Editing a nanobody against a CdiI immunity protein

The starting design is a 124-residue nanobody that sits on its target, a CdiI immunity protein domain-containing protein from Enterobacterales, mainly through CDR3. Its structures and the effects of edits on binding are all computed, not measured.

Target sequence: MFIVYLWDKVVGESITALEDFPGNESFLIRDDRCRYPLLSELSNCDMEIFSDEQLGELREEISNLMRYELSGQDVQDYLLSVIALIDQADSDSKSILFSPF

Starting nanobody: QVQLQESGGGLVQAGGSLRLSCAASGRTSSLKRVGWFRQAPGKEREFVATVRWSGDSTVYADFVKGRFTLSRDNAKNMVYLQMNSLKPEDTAVYYCGATTFYFVLDRESNADYWGQGTQVTVSS

Here is the predicted structure of the unmutated complex.
């Protein structure tokens, strides 16, 4: 399970997190590096931090998951929450951290 | 379209107890978390306790240290904060906050909806 944080990489600590969503690795991890260059970096072995211009790319990848790949209202609501957290990070010049731990 | 209304505030002596209530109405099925925040004069609104709207996951701020208990009445769309062993530093306006996102709701910016607030005053 990934925990998704709003992350302050300057201080090295989380600001807040999304609620736990068990099994989210099954839809967040992407194998297609052409379609999902950022989400394809996710693994169960490492944390990944996305910042700055990557936030717009990440937002688009999440939107494409919702639009073309996934259904189910709970998954859609969760992905909307990821987008809302990305928008907060972009607005506040912060980062998004995906942690499998 | 969710409305939140707090009640149960008042004046109490140190060591006393109060129970705060938050009534939710409107599209309450869209809520993910509801919780309590407080704001003392000259301070920012701070997290006290939250619970999942449809579940058991409760989170408390560290300063609570077992003194407050958050509960729900699903039939009445009510959330309660039982506050025991009250201290003068607990004096604040207490707000009910709620979110429709999968946020932990441990920050003011995570809430989509707020109540009007209820004053709690703890005298020494």
């Amino acid at each position: 399970m990934f925990i998704v944080y709003l992350w302050d990489k300057v201080v090295g600590e989380s600001i807040t997190a999304l609620e736990d969503f068990p099994g989210n690795e099954s839809f967040l991890i992407r194998d297609d590096r052409c379609r999902y260059p950022l989400l394809s970096e996710l693994s169960n072995c490492d944390m990944e931090i996305f910042s700055d211009e990557q936030l717009g790319e990440l937002r688009e990848e999440i939107s494409n998951l919702m639009r073309y790949e996934l259904s189910g209202q709970d998954v859609q609501d969760y992905l909307l929450s990821v987008i809302a957290l990305i928008d907060q990070a972009d607005s506040d010049s912060k980062s998004i951290l995906f942690s499998p731990f | 379209q969710v409305q939140l209304q707090e009640s149960g505030g008042g004046l109490v002596q140190a060591g006393g107890s109060l129970r705060l209530s938050c009534a939710a109405s409107g599209r309450t099925s869209s809520l993910k978390r509801v919780g309590w925040f407080r704001q003392a004069p000259g301070k920012e609104r701070e997290f006290v306790a939250t619970v999942r709207w449809s579940g058991d996951s409760t989170v408390y701020a560290d300063f609570v240290k077992g003194r407050f208990t958050l509960s729900r009445d699903n039939a009445k769309n009510m959330v309660y904060l039982q506050m025991n062993s009250l201290k003068p530093e607990d004096t604040a306006v207490y707000y009910c906050g709620a979110t429709t996102f999968y946020f932990v709701l441990d920050r003011e910016s995570n809430a989509d909806y707020w109540g009007q607030g209820t004053q709690v005053t703890v005298s020494s």

Numbering is sequential along each chain, not by an antibody scheme. CDR3 lies between a target helix and a target strand that runs into a loop. Binder F101 and Y102 rest against the helix around target S81, while Y102 and V104 make main-chain hydrogen bonds with target E19 and A17. Binder F103 meets target L18, and binder R107 and N110 reach the strand near target T16. From CDR1 and CDR2, K32 forms a salt bridge with target D77, and R33 and R52 both pair with target E19. Every edit is to the binder, and each mutant is made from and compared with the working design, the best so far.

1. F103W enlarges the CDR3 ring that lies against target L18. The mutant ranks far lower, and the starting design stays. No reliable placement emerges for it, which suggests that the indole is too bulky for this spot.

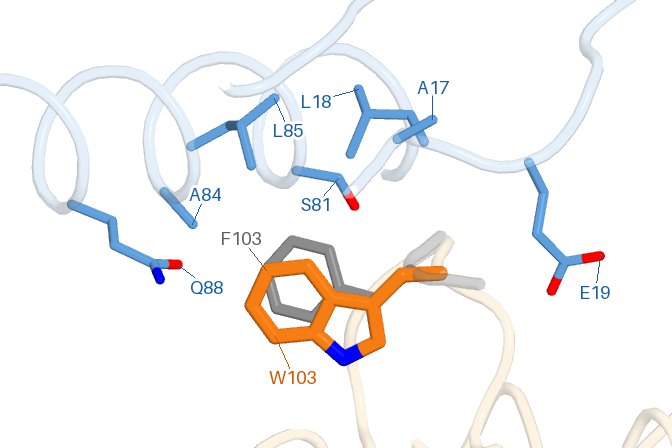
F103W near target L18, S81 and L85, with the old side chain in gray, the new one in orange and target residues in blue. Throughout, dashed lines are the polar contacts of just the one model drawn; a bond that most other predictions lack is treated as absent in the text.

2. Y102P, D106G and N110Y come together. Y102 touches target E19, F21, D77, Y78 and S81, D106 grazes target T16, and N110 hydrogen-bonds to that threonine. The modelled interface deteriorates sharply and the pose becomes uncertain, so none is kept. Proline is a natural suspect, lacking both the aromatic ring and a backbone NH, but it is not tested alone.

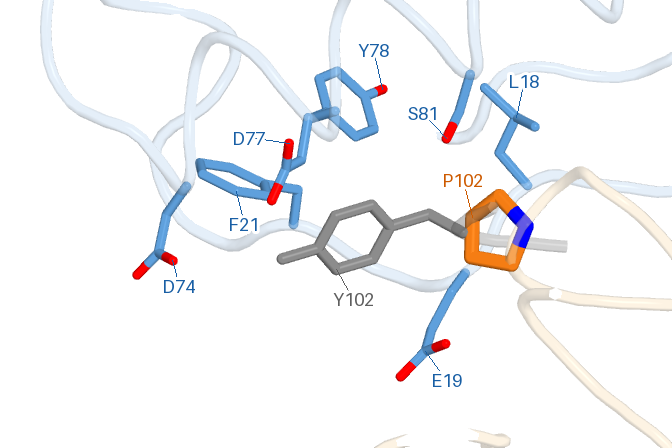
Y102P with target E19, F21, D77, Y78 and S81.

3. D106E lengthens the acid beside target T16, and R107F replaces an arginine lying along target I15 and T16. This is a much poorer predicted binder and is dropped. With no dependable pose, there are no contacts to show which edit does the damage.

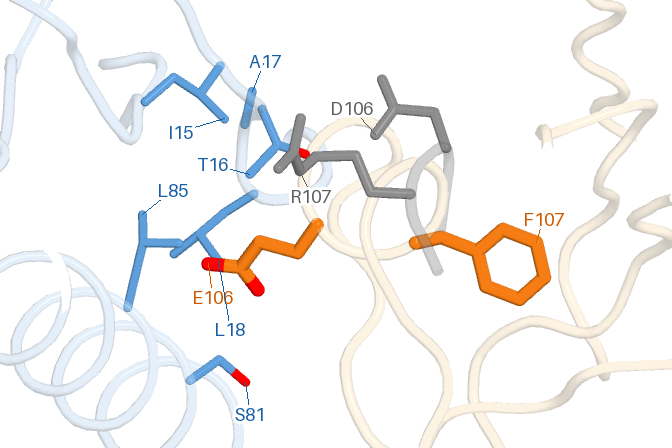
R107F and D106E overlaid on the earlier design's pose, near target I15, T16 and A17.

4. R107Y puts a phenol in place of that same arginine on target I15 and T16. It ranks higher and becomes the working design. Y107 keeps both contacts and adds target L6 and Q88, while binder F103 gains target L85. A broad ring probably covers this partly nonpolar patch better than a flexible, charged chain. Phenylalanine's poor showing may have come from its missing hydroxyl or from the accompanying D106E.

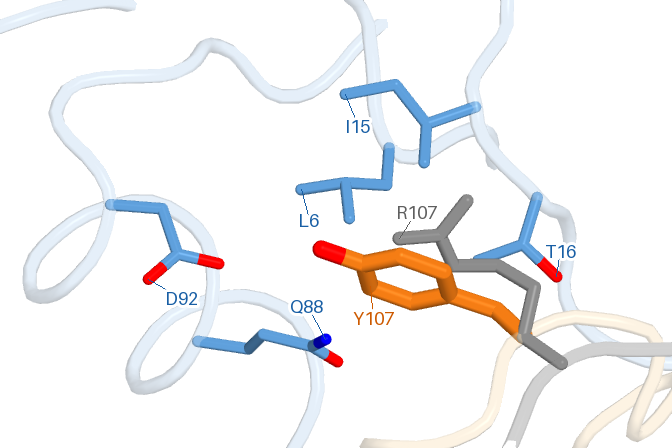
R107Y with target L6, I15, T16, Q88 and D92.

5. F101Y adds a hydroxyl to the ring resting on target L80, S81 and A84, and S109D replaces a serine that just brushes target Q88. The modelled interface improves, and both edits go forward. Y101 touches the same three helix residues, while D109 sits near target D92, a like charge. The contacts do not explain the gain.

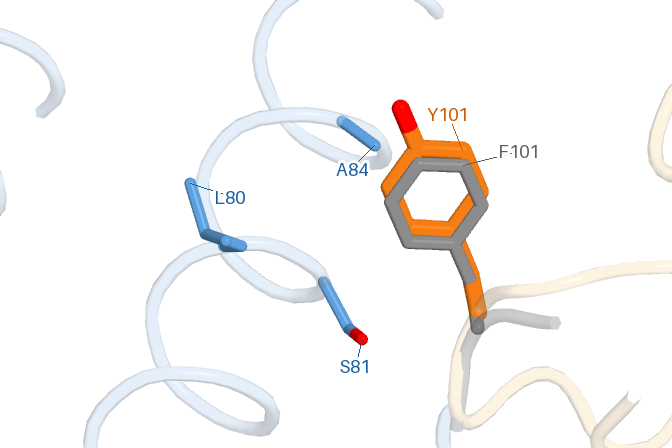
F101Y beside target L80, S81 and A84.

6. Y107L and N110Q alter the tyrosine spanning target L6, I15 and T16 and the asparagine that now hydrogen-bonds to target Q88. The pair ranks worse and is set aside. L107 reaches only T16, and Q110 turns to touch and hydrogen-bond with T16 too. Lost coverage of L6 and I15 is a plausible cause, though the Q88 bond goes as well.

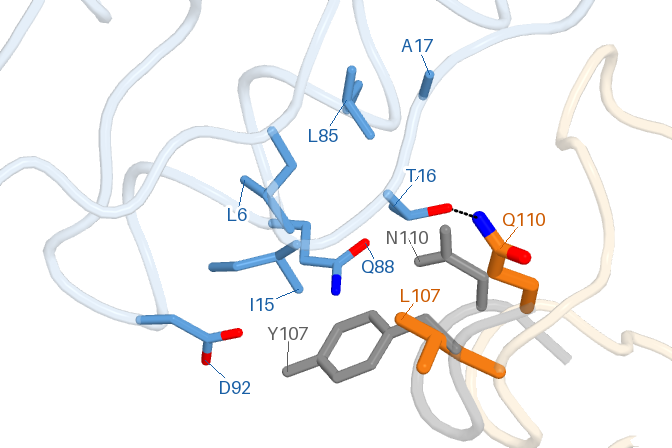
Y107L and N110Q with target L6, I15, T16 and Q88.

7. K32Y replaces the CDR1 lysine paired with target D77, and Y101G removes the ring from target L80, S81 and A84. The result is a far poorer predicted binder, so the working design stands. Y32 moves against target E19, and G101 only skims S81. Binder R52, Y102 and F103 each lose a packing contact too, suggesting that giving up two holds on the helix loosens the surrounding interface.

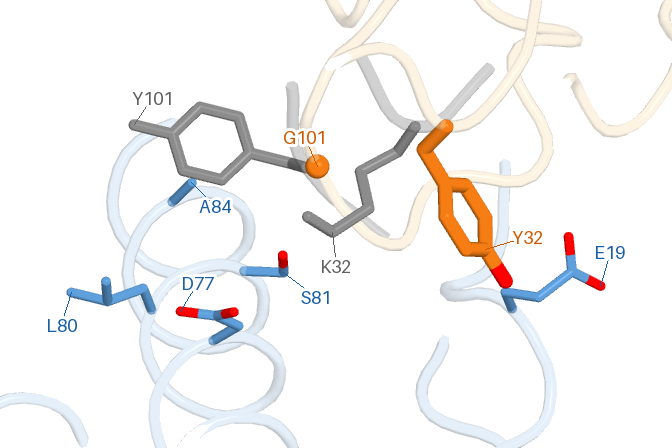
Y101G and K32Y with target E19, D77, L80, S81 and A84.

8. Y102R and N110Y change the tyrosine between the target's loop and helix and the asparagine bonded to target Q88. The mutant ranks much lower, cannot be placed with confidence and is discarded. Acidic neighbours might seem to invite arginine at 102, but it may fill the space less well than a ring. Y110 could also be responsible.

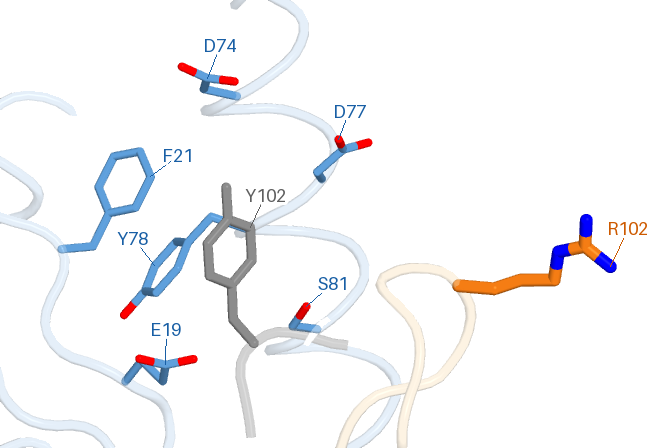
Y102R overlaid on the earlier design's pose, among target E19, D74, D77 and Y78.

9. R33S and R52K change both arginines paired with target E19, while Y102F takes the hydroxyl off the ring beside target F21 and Y78. The modelled interface deteriorates badly, and the edits are left behind. K52 keeps its salt bridge and F102 keeps the tyrosine's contacts except F21, but S33 hardly reaches E19. The lost bridge is a likely contributor, and a new hydrogen bond from the binder's V104 backbone to target T16 evidently does not compensate.

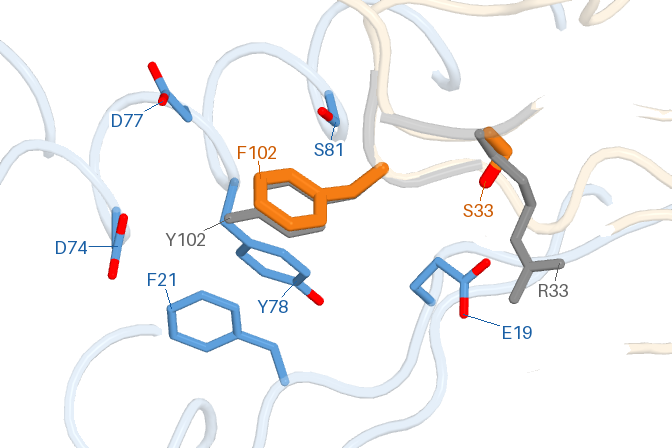
Y102F and R33S with target E19, F21, D77 and Y78.

10. Y102N, Y107T and N110L replace the ring against target Y78 and S81, the ring over target L6, I15 and T16, and the hydrogen-bond partner of target Q88. This mutant ranks far worse and is not kept. Its pose is unresolved, probably because shrinking two tyrosines removes much of the contact surface.

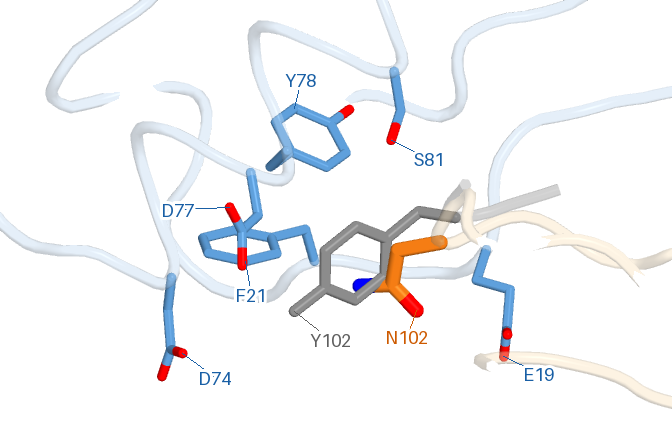
Y102N overlaid on the earlier design's pose, near target E19, F21, Y78 and S81.

11. F103W returns, now in a design where F103 touches target A84 and L85 as well as L18. Again it ranks far lower, without a trustworthy pose, and the phenylalanine stays. The same result in two backgrounds supports the idea of a snug site with no room for a second ring.

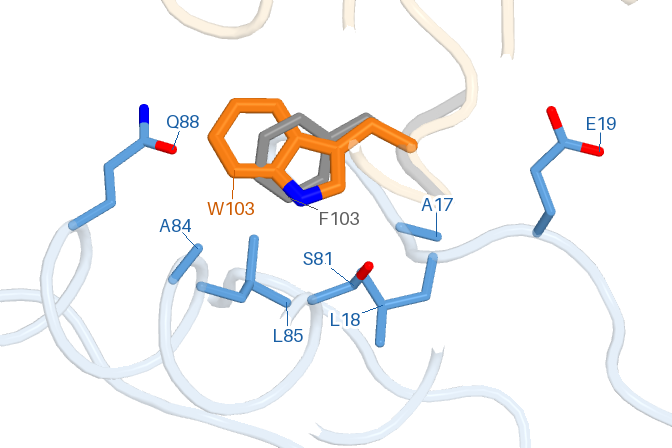
F103W among target L18, A84 and L85.

12. R33Y replaces an arginine bridged to target E19, and F103Y adds a hydroxyl to the ring among target L18, A84 and L85. The mutant is a much poorer predicted binder with no convincing placement, so neither edit survives. Losing the charge pair could account for this, as could pushing a polar group into a tight, greasy site.

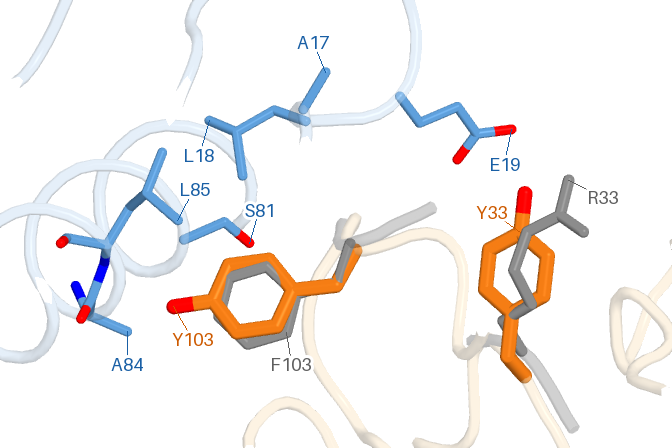
F103Y and R33Y with target L18, E19, A84 and L85.

13. V104I adds a carbon to the valine that touches and main-chain bonds with target A17, and N110L replaces the asparagine bonded to target Q88. The mutant ranks better and takes over as the working design. I104 preserves the A17 contacts and extends to target E19, while L110 lies against Q88 instead of hydrogen-bonding to it. Added nonpolar contact may be the benefit, though neither edit can be credited separately.

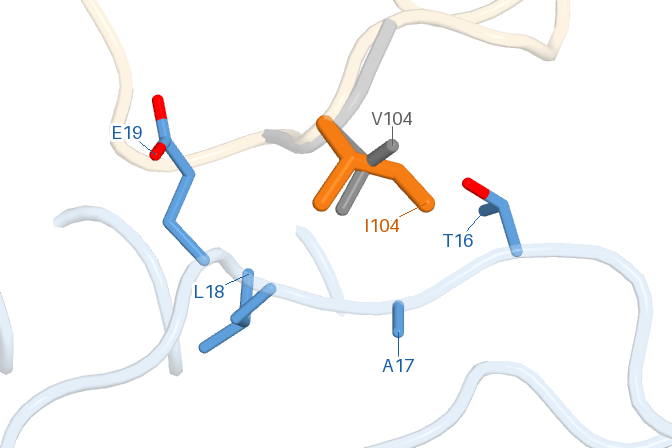
V104I beside target T16, A17, L18 and E19.

14. I104V and Y107R restore two starting residues, replacing the isoleucine on target A17 and E19 and the tyrosine on target L6, I15 and T16. The modelled interface deteriorates markedly, and both are rejected. V104 is left with only glancing contacts and no main-chain bond to A17, R107 misses L6, and binder R52 loses its packing against E19. Salt bridges form from R107 to target D92 and from binder K32 to target D77, but they apparently cannot replace a close fit along the strand.

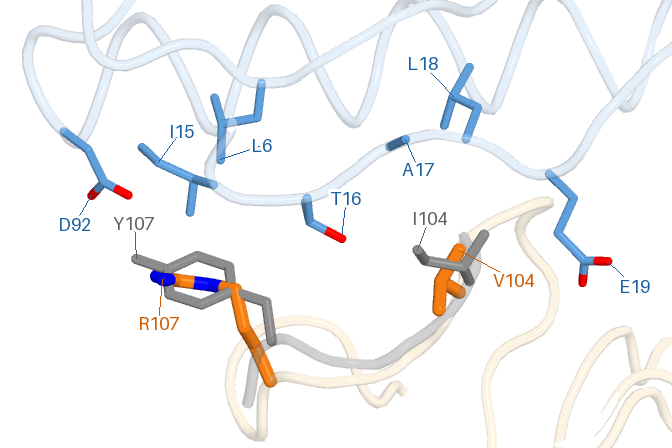
Y107R and I104V with target L6, I15, T16, A17 and D92.

15. K32D, D106S and D109R rearrange the charges. In the working design K32 only grazes target D77, D106 hydrogen-bonds to target T16, and D109 lies near target D92. The combination ranks far lower, with no credible pose, and is dropped. Arginine looks a better match for D92, but any benefit may be swamped by putting an acid near D77 or losing the aspartate at T16.

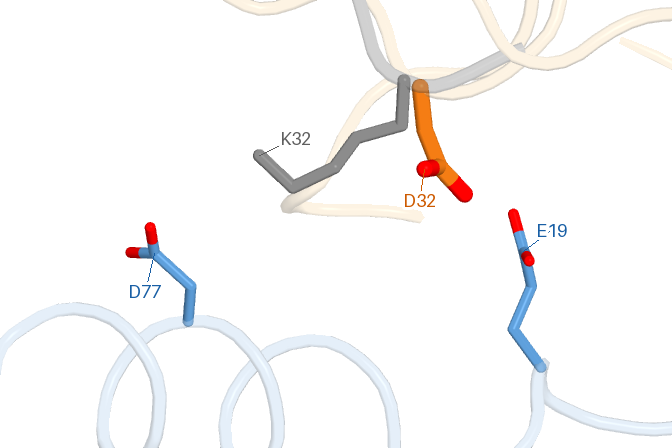
K32D overlaid on the earlier design's pose, near target E19 and D77.

16. G55D changes a CDR2 glycine with no lasting target contact, and I104T changes the isoleucine on target A17 and E19. This is a poorer predicted binder, so the working design holds. D55 stays off the target, while T104 keeps the main-chain bond and adds hydrogen bonds to target T16 and the A17 backbone. Packing against A17 is lost, as is that of binder R52 against E19, so nonpolar bulk may matter more here than extra hydrogen bonds.

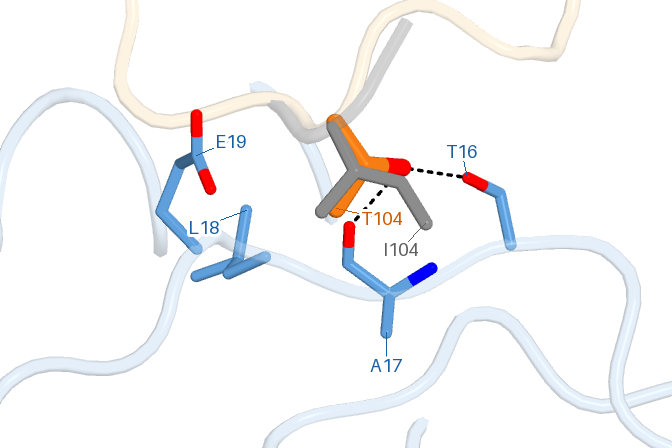
I104T beside target T16, A17, L18 and E19.

17. V34I in CDR1 joins T100P and E108A in CDR3, all at positions without steady target contact. The modelled interface improves, and all three enter the working design. The new side chains also stay clear of the target, but binder K32 regains its bridge to target D77, while Y102 lets go of target F21. The effect is presumably indirect: proline may stiffen CDR3, isoleucine may support the loops, or one less acid may suit this acidic surface.

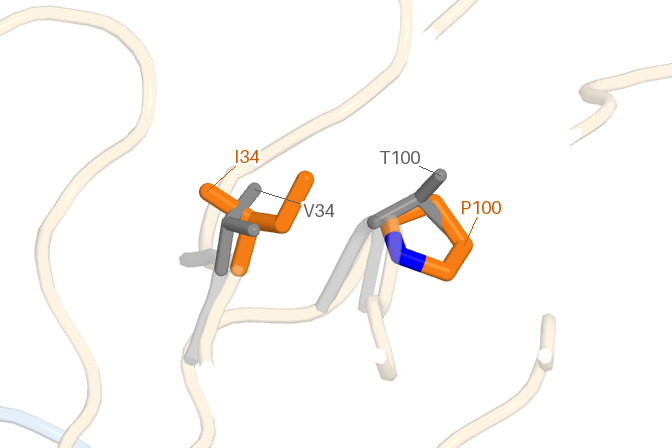
V34I and T100P, with no target residue near enough to be drawn.

18. Y102M replaces the ring against target E19, D77, Y78 and S81, and D106W replaces the aspartate bonded to target T16. The mutant ranks much worse and is not adopted. M102 keeps the backbone-mediated bonds but no longer packs against D77 or S81, and W106 only brushes target I15 and T16. Binder I104, Y107 and L110 pick up contacts, although Y107 slips off T16. Thinner helix packing and the lost aspartate bond are both plausible costs.

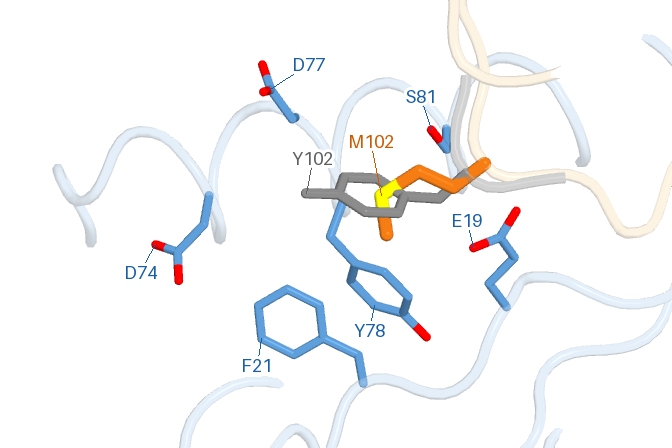
Y102M with target E19, D77, Y78 and S81.

19. R33S and R52F remove both positive partners of target E19, and Y101Q replaces the ring on target L80, S81 and A84. The mutant ranks far lower, and the working design is unchanged. No pose can be trusted, which would fit a binder that has lost holds on both the loop and the helix.

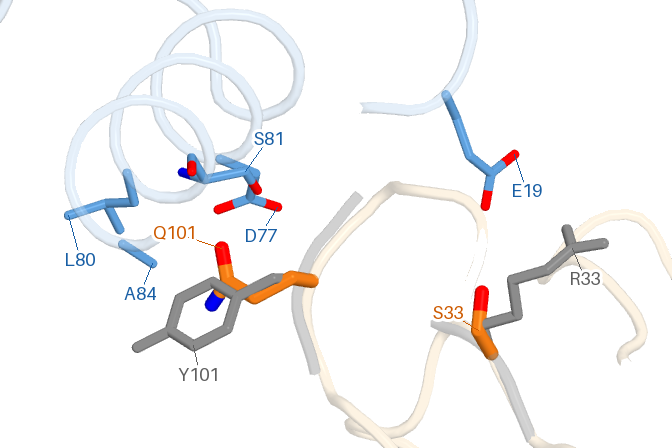
Y101Q and R33S overlaid on the earlier design's pose, near target E19, L80, S81 and A84.

The best design overall is mutant 17, which carries V34I, T100P, F101Y, V104I, R107Y, E108A, S109D and N110L. It ranks far higher than the start, and its interface is predicted with confidence.

Final nanobody: QVQLQESGGGLVQAGGSLRLSCAASGRTSSLKRIGWFRQAPGKEREFVATVRWSGDSTVYADFVKGRFTLSRDNAKNMVYLQMNSLKPEDTAVYYCGATPYYFILDYADLADYWGQGTQVTVSS

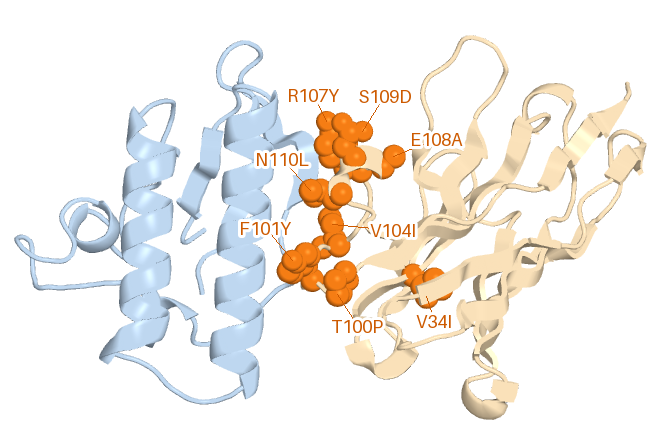
The whole final complex, with the target in pale blue, the binder in pale orange and side chains that differ from the start as orange spheres.

For this target, the predictions favor a CDR3 that lays aromatic and aliphatic side chains between helix and strand while making main-chain bonds to target A17 and E19. The clearest preferences, each tested alone, are phenylalanine over tryptophan at binder 103, among target L18, A84 and L85, and tyrosine over arginine at 107, across target L6, I15 and T16.

The rest is inferred from combined edits. The predictions favor a ring at binder 101 against the helix, tyrosine at 102 between helix and loop, isoleucine at 104 over target A17, aspartate at 106 beside target T16, and leucine at 110 against target Q88. Around this core they favor positive side chains at binder 33 and 52 for target E19, and at 32 for target D77. They disfavor enlarging 103, giving up the rings at 101, 102 or 107, stripping E19 of its partners, and trading close packing for extra hydrogen bonds or salt bridges.